# Reading a Binder Interface: Mini-circle Protein from Actinomycetes

The target is the Mini-circle protein from Actinomycetes, possibly one domain of it. The binder is a 71-residue minibinder.

Target sequence: MYLPQIHDERTTLCNYLDVQLDAVRASSYGLDDHQARRAPLRSALSISGITKHIVYCMKQSLSGAGHQEHDQPFEAFFASFTPSEDEDIAALLETFDEVRDEYMRMCRDGDLDAELPVGPMPWVGMNEARPATLRYLYVHHVEEFARHAGHADIIREEIDGAQAAELLAAVEGRPANDFVTPWQA

Starting binder: GSFSDKDEFIEAALELFKDFFESNGLDFDEDSYDLYEEFLSAAYNYLKKKNNGEDVTLEEFKHFLDEFFFF

Backbone model:
Amino acid sequence: MYLPQIHDERTTLCNYLDVQLDAVRASSYGLDDHQARRAPLRSALSISGITKHIVYCMKQSLSGAGHQEHDQPFEAFFASFTPSEDEDIAALLETFDEVRDEYMRMCRDGDLDAELPVGPMPWVGMNEARPATLRYLYVHHVEEFARHAGHADIIREEIDGAQAAELLAAVEGRPANDFVTPWQA
Amino acid sequence: GSFSDKDEFIEAALELFKDFFESNGLDFDEDSYDLYEEFLSAAYNYLKKKNNGEDVTLEEFKHFLDEFFFF
């Protein structure tokens, strides 16, 4: 969790993004590929699908064009929620880490007032692409990543009962305490 | 309904897509029909794959829209 501190806007955005990316990344800890691909609730969401989609979102800020770089942008958007057969969870995490590293460098060093096109997104009534700032996009990403981290936490509990705090403690190599025991298989 | 043909799905789904816009306070733009058809075609392809090639229903499409409205 990002604890309260007096930081400038950039540091605050980067720290919130970093914490949510940690939560998403930890959600698959200890799962095999079959488990990570499960959509065990009413929604079509799986931990693998969420992990892939977060990579898609991070790439929006890196390319300056988002889904507009695709010949078929809506196909690409829907595909971002569904790993292909060769995109196992280990491969997705490798890509996640590589893209995250570049994404976090852009968050730390980029021009927050730089503009990039977003959309169109007809499912929200946006029928044309609109310019947005990198600042807007990062604030939107804090919102979106937090929601998907929460989805991933509930999906993980349905798969094997593991809790987010236990998973994060295990990933970080933290010792057990009175409240949290690091997750073990 | 249930659909095995993409064009029949798109025709029926356009009415639901209009209702979805109005129910959420969004303006359905008739000048954007080509964009809407491109989106609905992609949605059909996705749902068809999810169903292992079986027919796509308008109920599945409605649930799908509600799931993705907030992304």
């Amino acid at each position: 969790m990002y604890l309260p501190q007096i930081h400038d806007e950039r540091t605050t955005l980067c720290n919130y993004l970093d914490v949510q990316l940690d939560a998403v990344r930890a959600s698959s800890y200890g799962l095999d590929d079959h488990q990570a691909r499960r959509a065990p609730l009413r929604s079509a969401l799986s931990i693998s699908g969420i992990t892939k989609h977060i990579v898609y979102c991070m790439k929006q800020s890196l390319s300056g064009a988002g889904h507009q770089e695709h010949d078929q942008p809506f196909e690409a958007f829907f595909a971002s929620f569904t790993p292909s057969e060769d995109e196992d969870i280990a491969a997705l995490l490798e890509t996640f880490d590589e893209v995250r590293d570049e994404y976090m460098r852009m968050c730390r060093d980029g021009d927050l007032d730089a503009e990039l096109p977003v959309g169109p997104m007809p499912w929200v009534g946006m029928n044309e692409a609109r310019p947005a700032t990198l600042r807007y996009l990062y604030v939107h990403h804090v919102e979106e990543f937090a929601r998907h981290a929460g989805h991933a936490d509930i999906i993980r509990e349905e798969i094997d009962g593991a809790q987010a705090a236990e998973l994060l403690a295990a990933v970080e190599g933290r010792p057990a305490n009175d409240f949290v025991t690091p997750w073990q298989a | 309904g249930s659909f095995s043909d993409k064009d029949e799905f798109i025709e029926a789904a356009l009415e639901l897509f209009k209702d979805f816009f109005e129910s959420n306070g969004l303006d359905f733009d008739e000048d954007s029909y080509d964009l809407y058809e491109e989106f609905l075609s992609a949605a059909y392809n996705y749902l068809k794959k999810k169903n292992n090639g079986e027919d796509v229903t308008l109920e599945e499409f409605k649930h799908f829209l509600d799931e993705f409205f907030f992304f």

## The site

The target offers a greasy patch. One of its helices supplies F74, F77, F78 and F81, and a nearby loop adds P120, P122 and W123. Polar features ring the patch: E75, N127, and R42 on another loop.

The binder answers with three helices. From helix 1, F17 packs on target P122 and W123. From helix 2, L35, F39 and A42 cover F74 and its neighbors, while Y36 packs on N127 and hydrogen-bonds to it. Helix 3 brings H63 to R42 and F68 to F77 and F81.

Structures and outcomes alike are computed, by a model whose expectations may not match real binding. Each mutant below is compared with the incumbent, the best design so far.

## F20->H + K50->L

**Problem:** F20, on helix 1, only grazes target W123. K50, on helix 2, only grazes A44. Relative to the incumbent, here the starting design, would F20->H + K50->L be expected to raise or lower binding?

**Solution:** Raise it, most likely, so this mutant becomes the incumbent. H20's side chain now hydrogen-bonds to the backbone of target W123, something phenylalanine's side chain cannot do. L50 makes only light contact with A44 and T82. The new polar bond may help, though the swaps aren't separated.

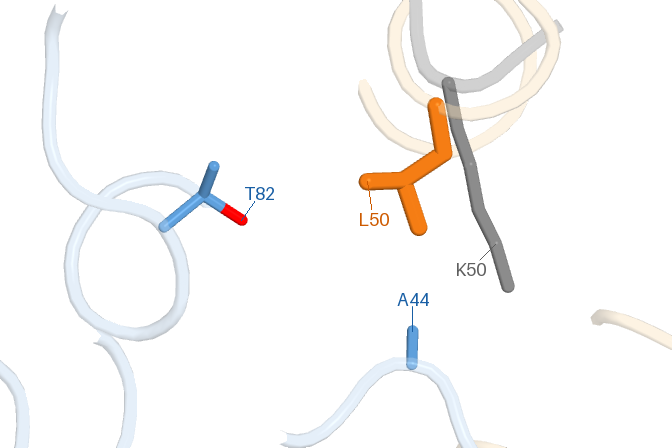
Close-up of K50->L, with the old side chain gray, the new one orange, and target residues A44 and T82 in blue. Here and below, any dashes link polar atoms that lie close in one sampled model; only those that persist from model to model count as bonds in the text.

## L26->N + H63->Q + F68->L

**Problem:** L26, in the loop after helix 1, packs on target V124 and G125. On helix 3, H63 packs on R42 and F68 on F81. What happens to predicted binding if we go with all three swaps?

**Solution:** It is predicted to get weaker, and the incumbent stays. N26 has no lasting contact with the target, and Q63 only brushes R42. L68 does find F77 and W123. A likely factor is polar asparagine replacing a greasy side chain beside V124, but the trial can't isolate it.

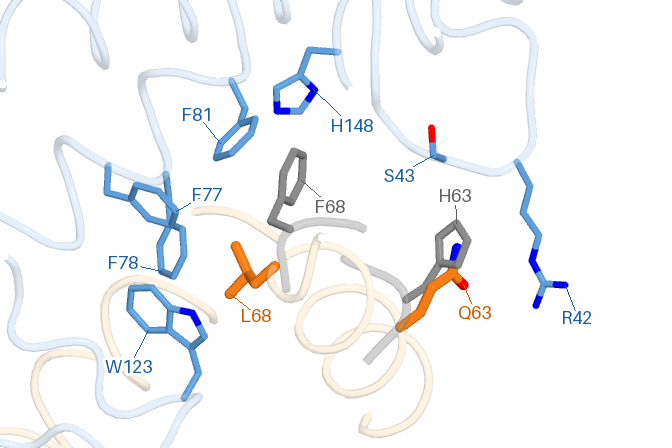
Close-up of F68->L and H63->Q near target residues R42, F77, F81 and W123.

## S32->I + Y36->A + L50->I

**Problem:** S32, in the loop before helix 2, packs on target N127. Y36, on helix 2, packs on P122 and N127 and hydrogen-bonds to N127. L50 lightly touches A44 and T82. Pick the right word for this mutant's predicted binding: stronger or weaker?

**Solution:** Weaker, by the model's reckoning; the incumbent is kept. I32 packs on G125 and N127, and I50 touches what L50 did. A36, however, retains just a faint contact with P122. Alanine has neither the ring nor the hydroxyl of tyrosine, which probably contributes to the loss.

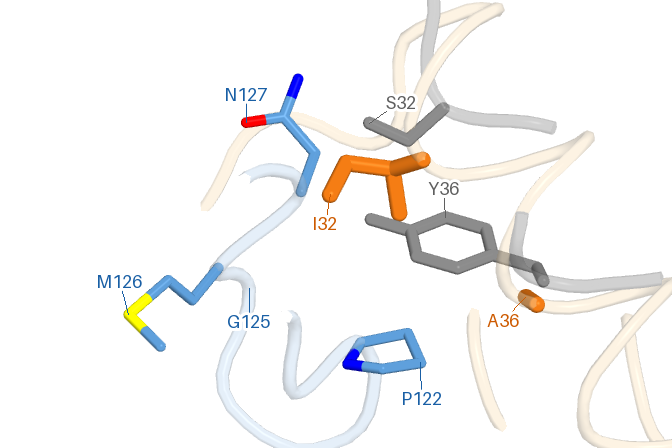
Close-up of S32->I and Y36->A near target residues P122, G125 and N127.

## L35->D + A42->M

**Problem:** Both residues sit on helix 2. L35 packs on target F74, P120, P122 and N127; A42 fits against F74, E75 and F78. Is this mutant predicted to bind less well than the incumbent?

**Solution:** Yes, the predicted binding is much weaker, so the incumbent remains. D35 keeps only a slight contact with N127, and M42 loses F74. Nearby, N45 drops its hydrogen bond to E75. A charged aspartate suits a patch of phenylalanine and proline poorly, a plausible part of the damage.

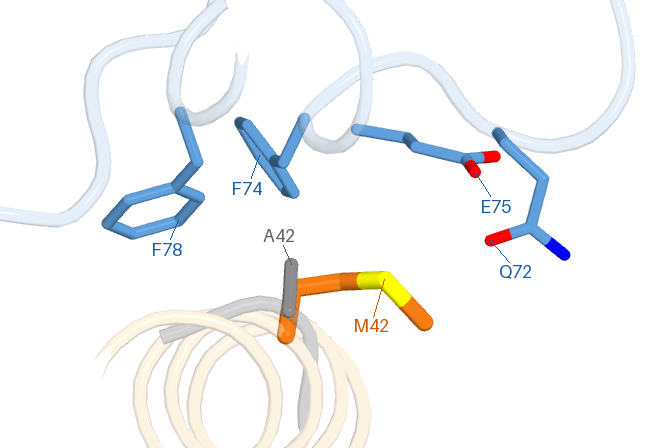
Close-up of A42->M near target residues F74, E75 and F78.

## F17->W + F39->W

**Problem:** F17, on helix 1, packs on target P122 and W123. F39, on helix 2, packs on those two plus F74 and F78. Does making both tryptophan cost us anything in predicted binding?

**Solution:** Yes, some binding is expected to be lost, and the incumbent holds its place. Both tryptophans touch the same target residues as before, but H20 loses its hydrogen bond to the backbone of W123. The bulkier rings may crowd a site that phenylalanine already fills.

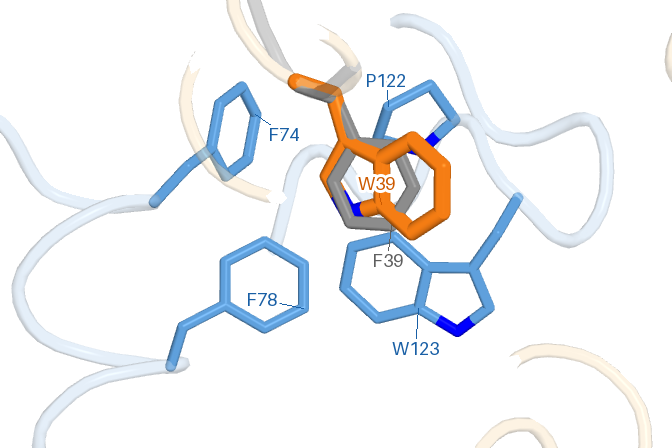
Close-up of F39->W near target residues F74, F78, P122 and W123.

## F68->L + F69->P

**Problem:** These neighbors lie on helix 3. F68 packs on target F81, and F69 packs on V124. Relative to the incumbent, would the pair be expected to raise or lower binding?

**Solution:** Neither; it would likely leave binding about unchanged, so the incumbent isn't replaced. L68 moves to F77 and W123, while P69 has only light contact with W123 and V124. Leucine's new greasy contacts may offset what F69 gives up.

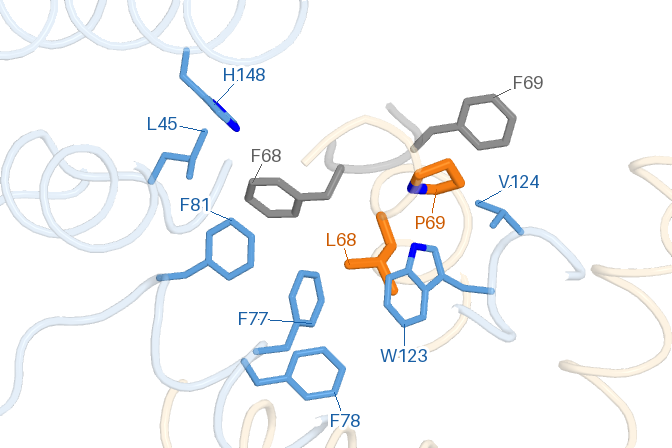
Close-up of F68->L and F69->P near target residues F77, F81, W123 and V124.

## D55->P + T57->S + F68->L

**Problem:** D55 and T57 sit in the loop between helices 2 and 3, without steady target contact. F68, on helix 3, packs on F81. What happens to predicted binding with these three swaps?

**Solution:** It is predicted to improve, and this mutant becomes the incumbent. P55 and S57 still don't make steady contact. L68 packs on target F77, F81 and W123, and its backbone hydrogen-bonds to W123. Those contacts could help, but F68->L also appeared in two earlier mutants that brought no gain, so the cause stays open.

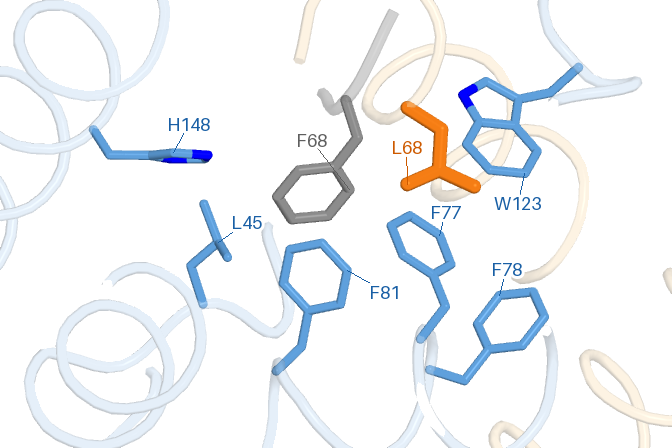
Close-up of F68->L near target residues F77, F81 and W123.

## F17->L + L65->Y + F71->W

**Problem:** F17 packs on target P122 and W123. L65, on helix 3, packs on W123, and F71, at the binder's tail, packs on F81, H148 and H151. Is the predicted binding stronger or weaker?

**Solution:** Weaker, on the model's prediction, leaving the incumbent in place. L17 has no steady contact. Y65 stays on W123 and its side chain hydrogen-bonds to that residue's backbone; W71 packs on L45 and F81. The smaller leucine perhaps falls short where F17 reached, outweighing Y65's new bond.

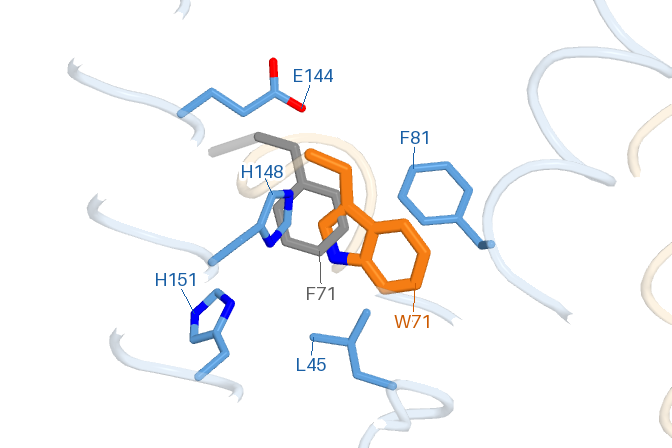
Close-up of F71->W near target residues L45, F81, H148 and H151.

## L35->T + F69->L

**Problem:** L35 packs on target F74, P120, P122 and N127, and F69 packs on V124. Is this mutant predicted to bind less well than the incumbent?

**Solution:** No, comparable binding is predicted, and the incumbent carries on. T35 keeps F74 and P122, while L69 trades V124 for W123. Threonine is partly greasy, which may be enough to hold the center of this contact.

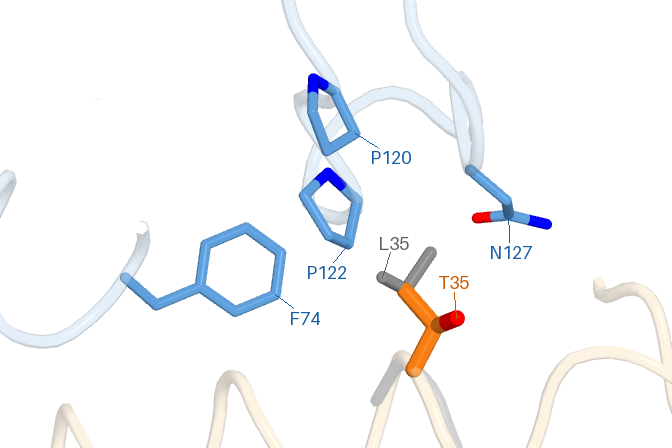
Close-up of L35->T near target residues F74, P120, P122 and N127.

## H20->Y + S41->H + H63->Q

**Problem:** H20's side chain hydrogen-bonds to the backbone of target W123. S41, on helix 2, grazes E75, and H63 packs on R42. Do these swaps cost us anything in predicted binding?

**Solution:** Yes, a loss of binding is expected, and the incumbent survives. Y20 keeps the hydrogen bond and also packs on W123, so position 20 shows no obvious fault. H41 has no steady contact and Q63 barely reaches R42. The weaker hold on R42 in the model may matter, but that is unproven.

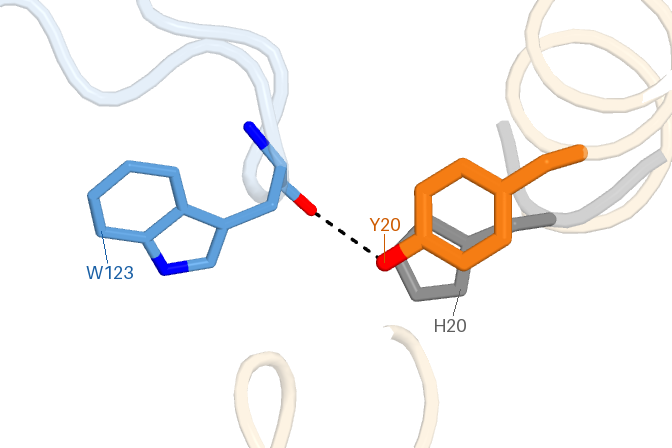
Close-up of H20->Y near target residue W123.

## L26->A + A43->I + F71->T

**Problem:** L26 packs on target V124 and G125, A43 on F78, and F71 on F81, H148 and H151. Relative to the incumbent, would this mutant be expected to raise or lower binding?

**Solution:** Lower it, most likely, and by a lot; the incumbent stands. A26 hardly meets G125, and T71 makes only passing contact with F77, H140 and E144. I43 still packs on F78. Two smaller side chains covering less greasy surface is the simplest reading.

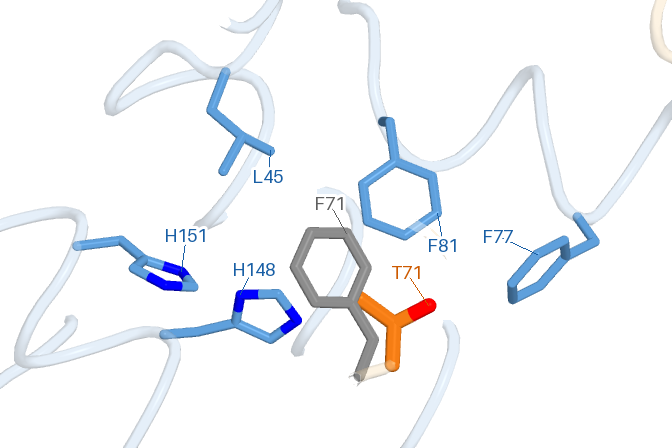
Close-up of F71->T near target residues F77, F81, H148 and H151.

## A42->M + H63->D + L65->M

**Problem:** A42 packs on target F74, E75 and F78, H63 on R42, and L65 on W123. What happens to predicted binding if we make these swaps?

**Solution:** It is predicted to get much weaker, so the incumbent is retained. The listed contacts look healthy: M42 and M65 keep their partners, and D63 forms a salt bridge with R42. But N45 loses its hydrogen bond to E75, as it did in the earlier A42->M mutant. Methionine's extra bulk may disturb this spot.

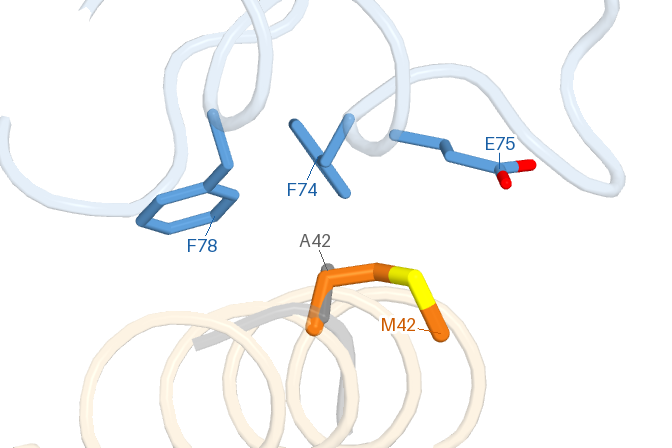
Close-up of A42->M near target residues F74, E75 and F78.

## F21->L + F71->M

**Problem:** F21, on helix 1, packs on target P122 and G125. F71 packs on F81, H148 and H151. Pick the word for this mutant's predicted binding: stronger or weaker?

**Solution:** Stronger, according to the prediction, and it takes over as the incumbent. Yet L21 only skims P122, W123 and G125, and M71 packs on F81 alone. The contacts don't explain the gain, and neither swap can claim it.

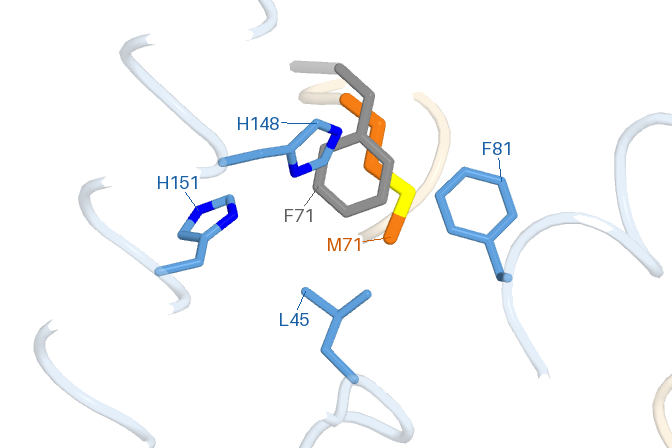
Close-up of F71->M near target residues L45, F81, H148 and H151.

## D27->E + F70->Y

**Problem:** D27, in the loop after helix 1, has no steady target contact. F70, on helix 3, just grazes R147. Is the predicted binding weaker than the incumbent's?

**Solution:** No, comparable binding is predicted, and the incumbent is unchanged. E27 and Y70 behave like the residues they replace, though S32 gains a hydrogen bond to target N127. Both swaps sit where little touches the target, which fits a flat result.

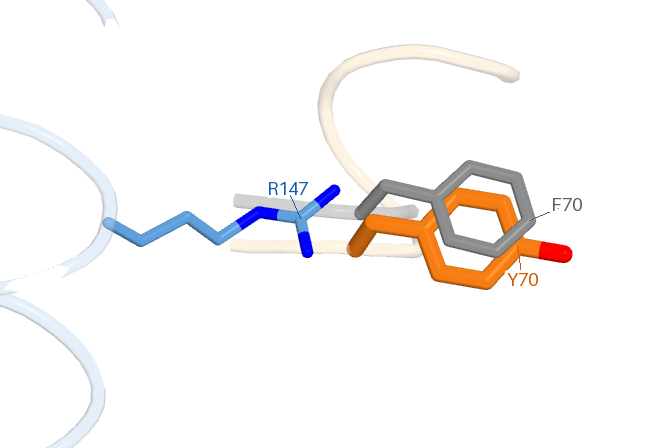
Close-up of F70->Y near target residue R147.

## F39->L + F70->Y

**Problem:** F39 packs on target F74, F78, P122 and W123; F70 grazes R147. Does this mutant cost us anything in predicted binding?

**Solution:** No real cost; binding is expected to hold about level, and the incumbent stays. L39 packs on the same four target residues, and Y70 still only grazes R147. Leucine is greasy too, so it can plausibly stand in for phenylalanine here.

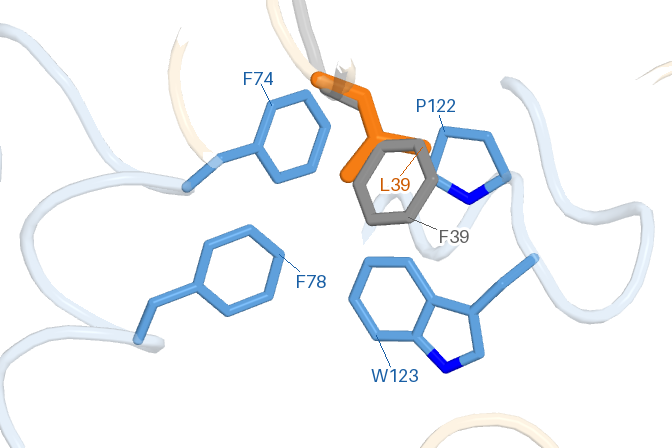
Close-up of F39->L near target residues F74, F78, P122 and W123.

## F17->K + L35->S

**Problem:** F17 packs on target P122 and W123, and L35 on F74, P120, P122 and N127. Relative to the incumbent, would these swaps be expected to raise or lower binding?

**Solution:** Lower it, most likely, and sharply; the incumbent remains. K17 has only loose contact with P122, W123 and G125. S35 packs on N127 and its side chain hydrogen-bonds to that residue's backbone, but it leaves F74 and both prolines. Losing two greasy side chains at once probably outweighs one polar bond.

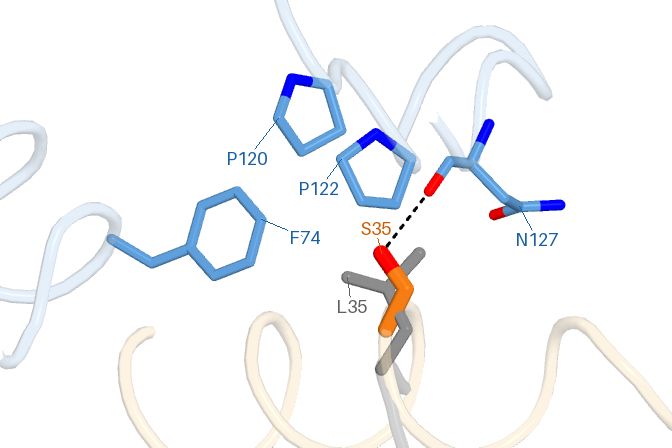
Close-up of L35->S near target residues F74, P120, P122 and N127.

## Y36->L + Y46->F

**Problem:** Both tyrosines are on helix 2. Y36 packs on target P122 and N127 and hydrogen-bonds to N127. Y46 packs on F78 and hydrogen-bonds to T82. What happens to predicted binding if both lose their hydroxyls?

**Solution:** It is predicted to get much weaker, and the incumbent is kept. L36 still packs on P122, and F46 on F78, but both hydrogen bonds vanish, as does H20's to the backbone of W123. The missing hydroxyls are a likely reason.

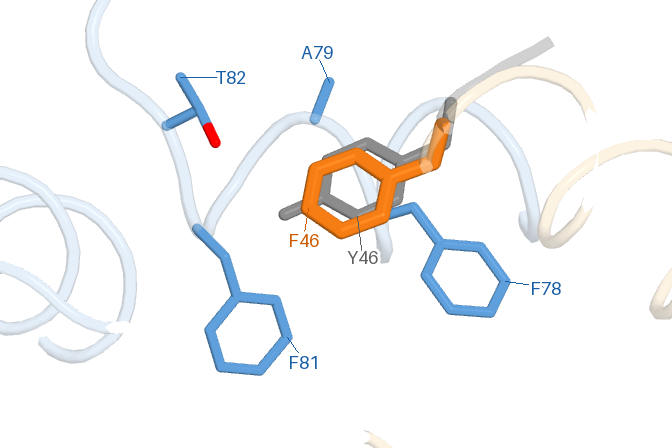
Close-up of Y46->F near target residues F78, F81 and T82.

## The overall best

The best design is the F21->L + F71->M mutant, which also carries the swaps from the two earlier gains. Its binding is predicted to be far stronger than the starting design's.

Final binder: GSFSDKDEFIEAALELFKDHLESNGLDFDEDSYDLYEEFLSAAYNYLKKLNNGEPVSLEEFKHFLDELFFM

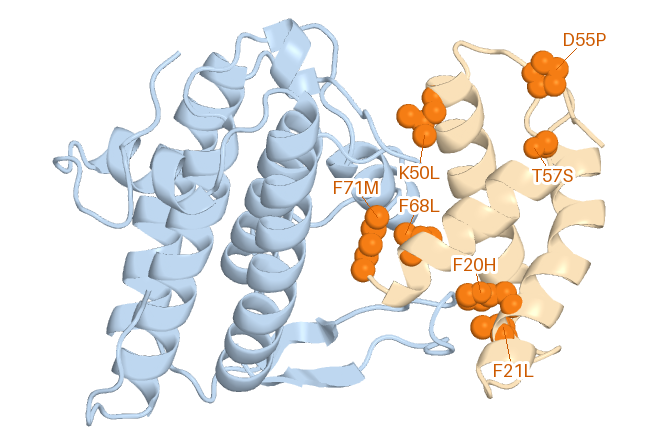
The whole final complex, target pale blue and binder pale orange, with the side chains that differ from the start as orange spheres.

## What this target wants from a binder

The predictions favor a greasy core with a few well-placed polar groups. Most swaps came in company, so these lessons are leanings.

Against target P122 and W123, keep phenylalanine at 17: mutants with tryptophan, leucine or lysine there were all predicted to do worse. Position 39 needs a greasy side chain; leucine held level, while tryptophan came with a predicted loss. At 35, leucine works and threonine was tolerated, but aspartate and serine appeared in steep predicted declines. Keep 42 small, since methionine featured in two.

Keep tyrosine at 36, where it both packs and hydrogen-bonds to N127, and probably at 46, near F78 and T82. Histidine at 20 can bond to W123's backbone. Histidine at 63 is the safer choice facing R42, as mutants with glutamine or aspartate were predicted to do worse.

Leucine at 26 looks worth keeping beside V124. Leucine at 68 suits the F77 and W123 area, though its benefit depended on its company. At 71, methionine came with a predicted gain, tryptophan and threonine with predicted losses. Positions 69 and 70 seem forgiving.

Above all, the predictions favor avoiding charge in the greasy patch, extra bulk where the fit is already close, and the loss of a tyrosine hydroxyl that has a partner.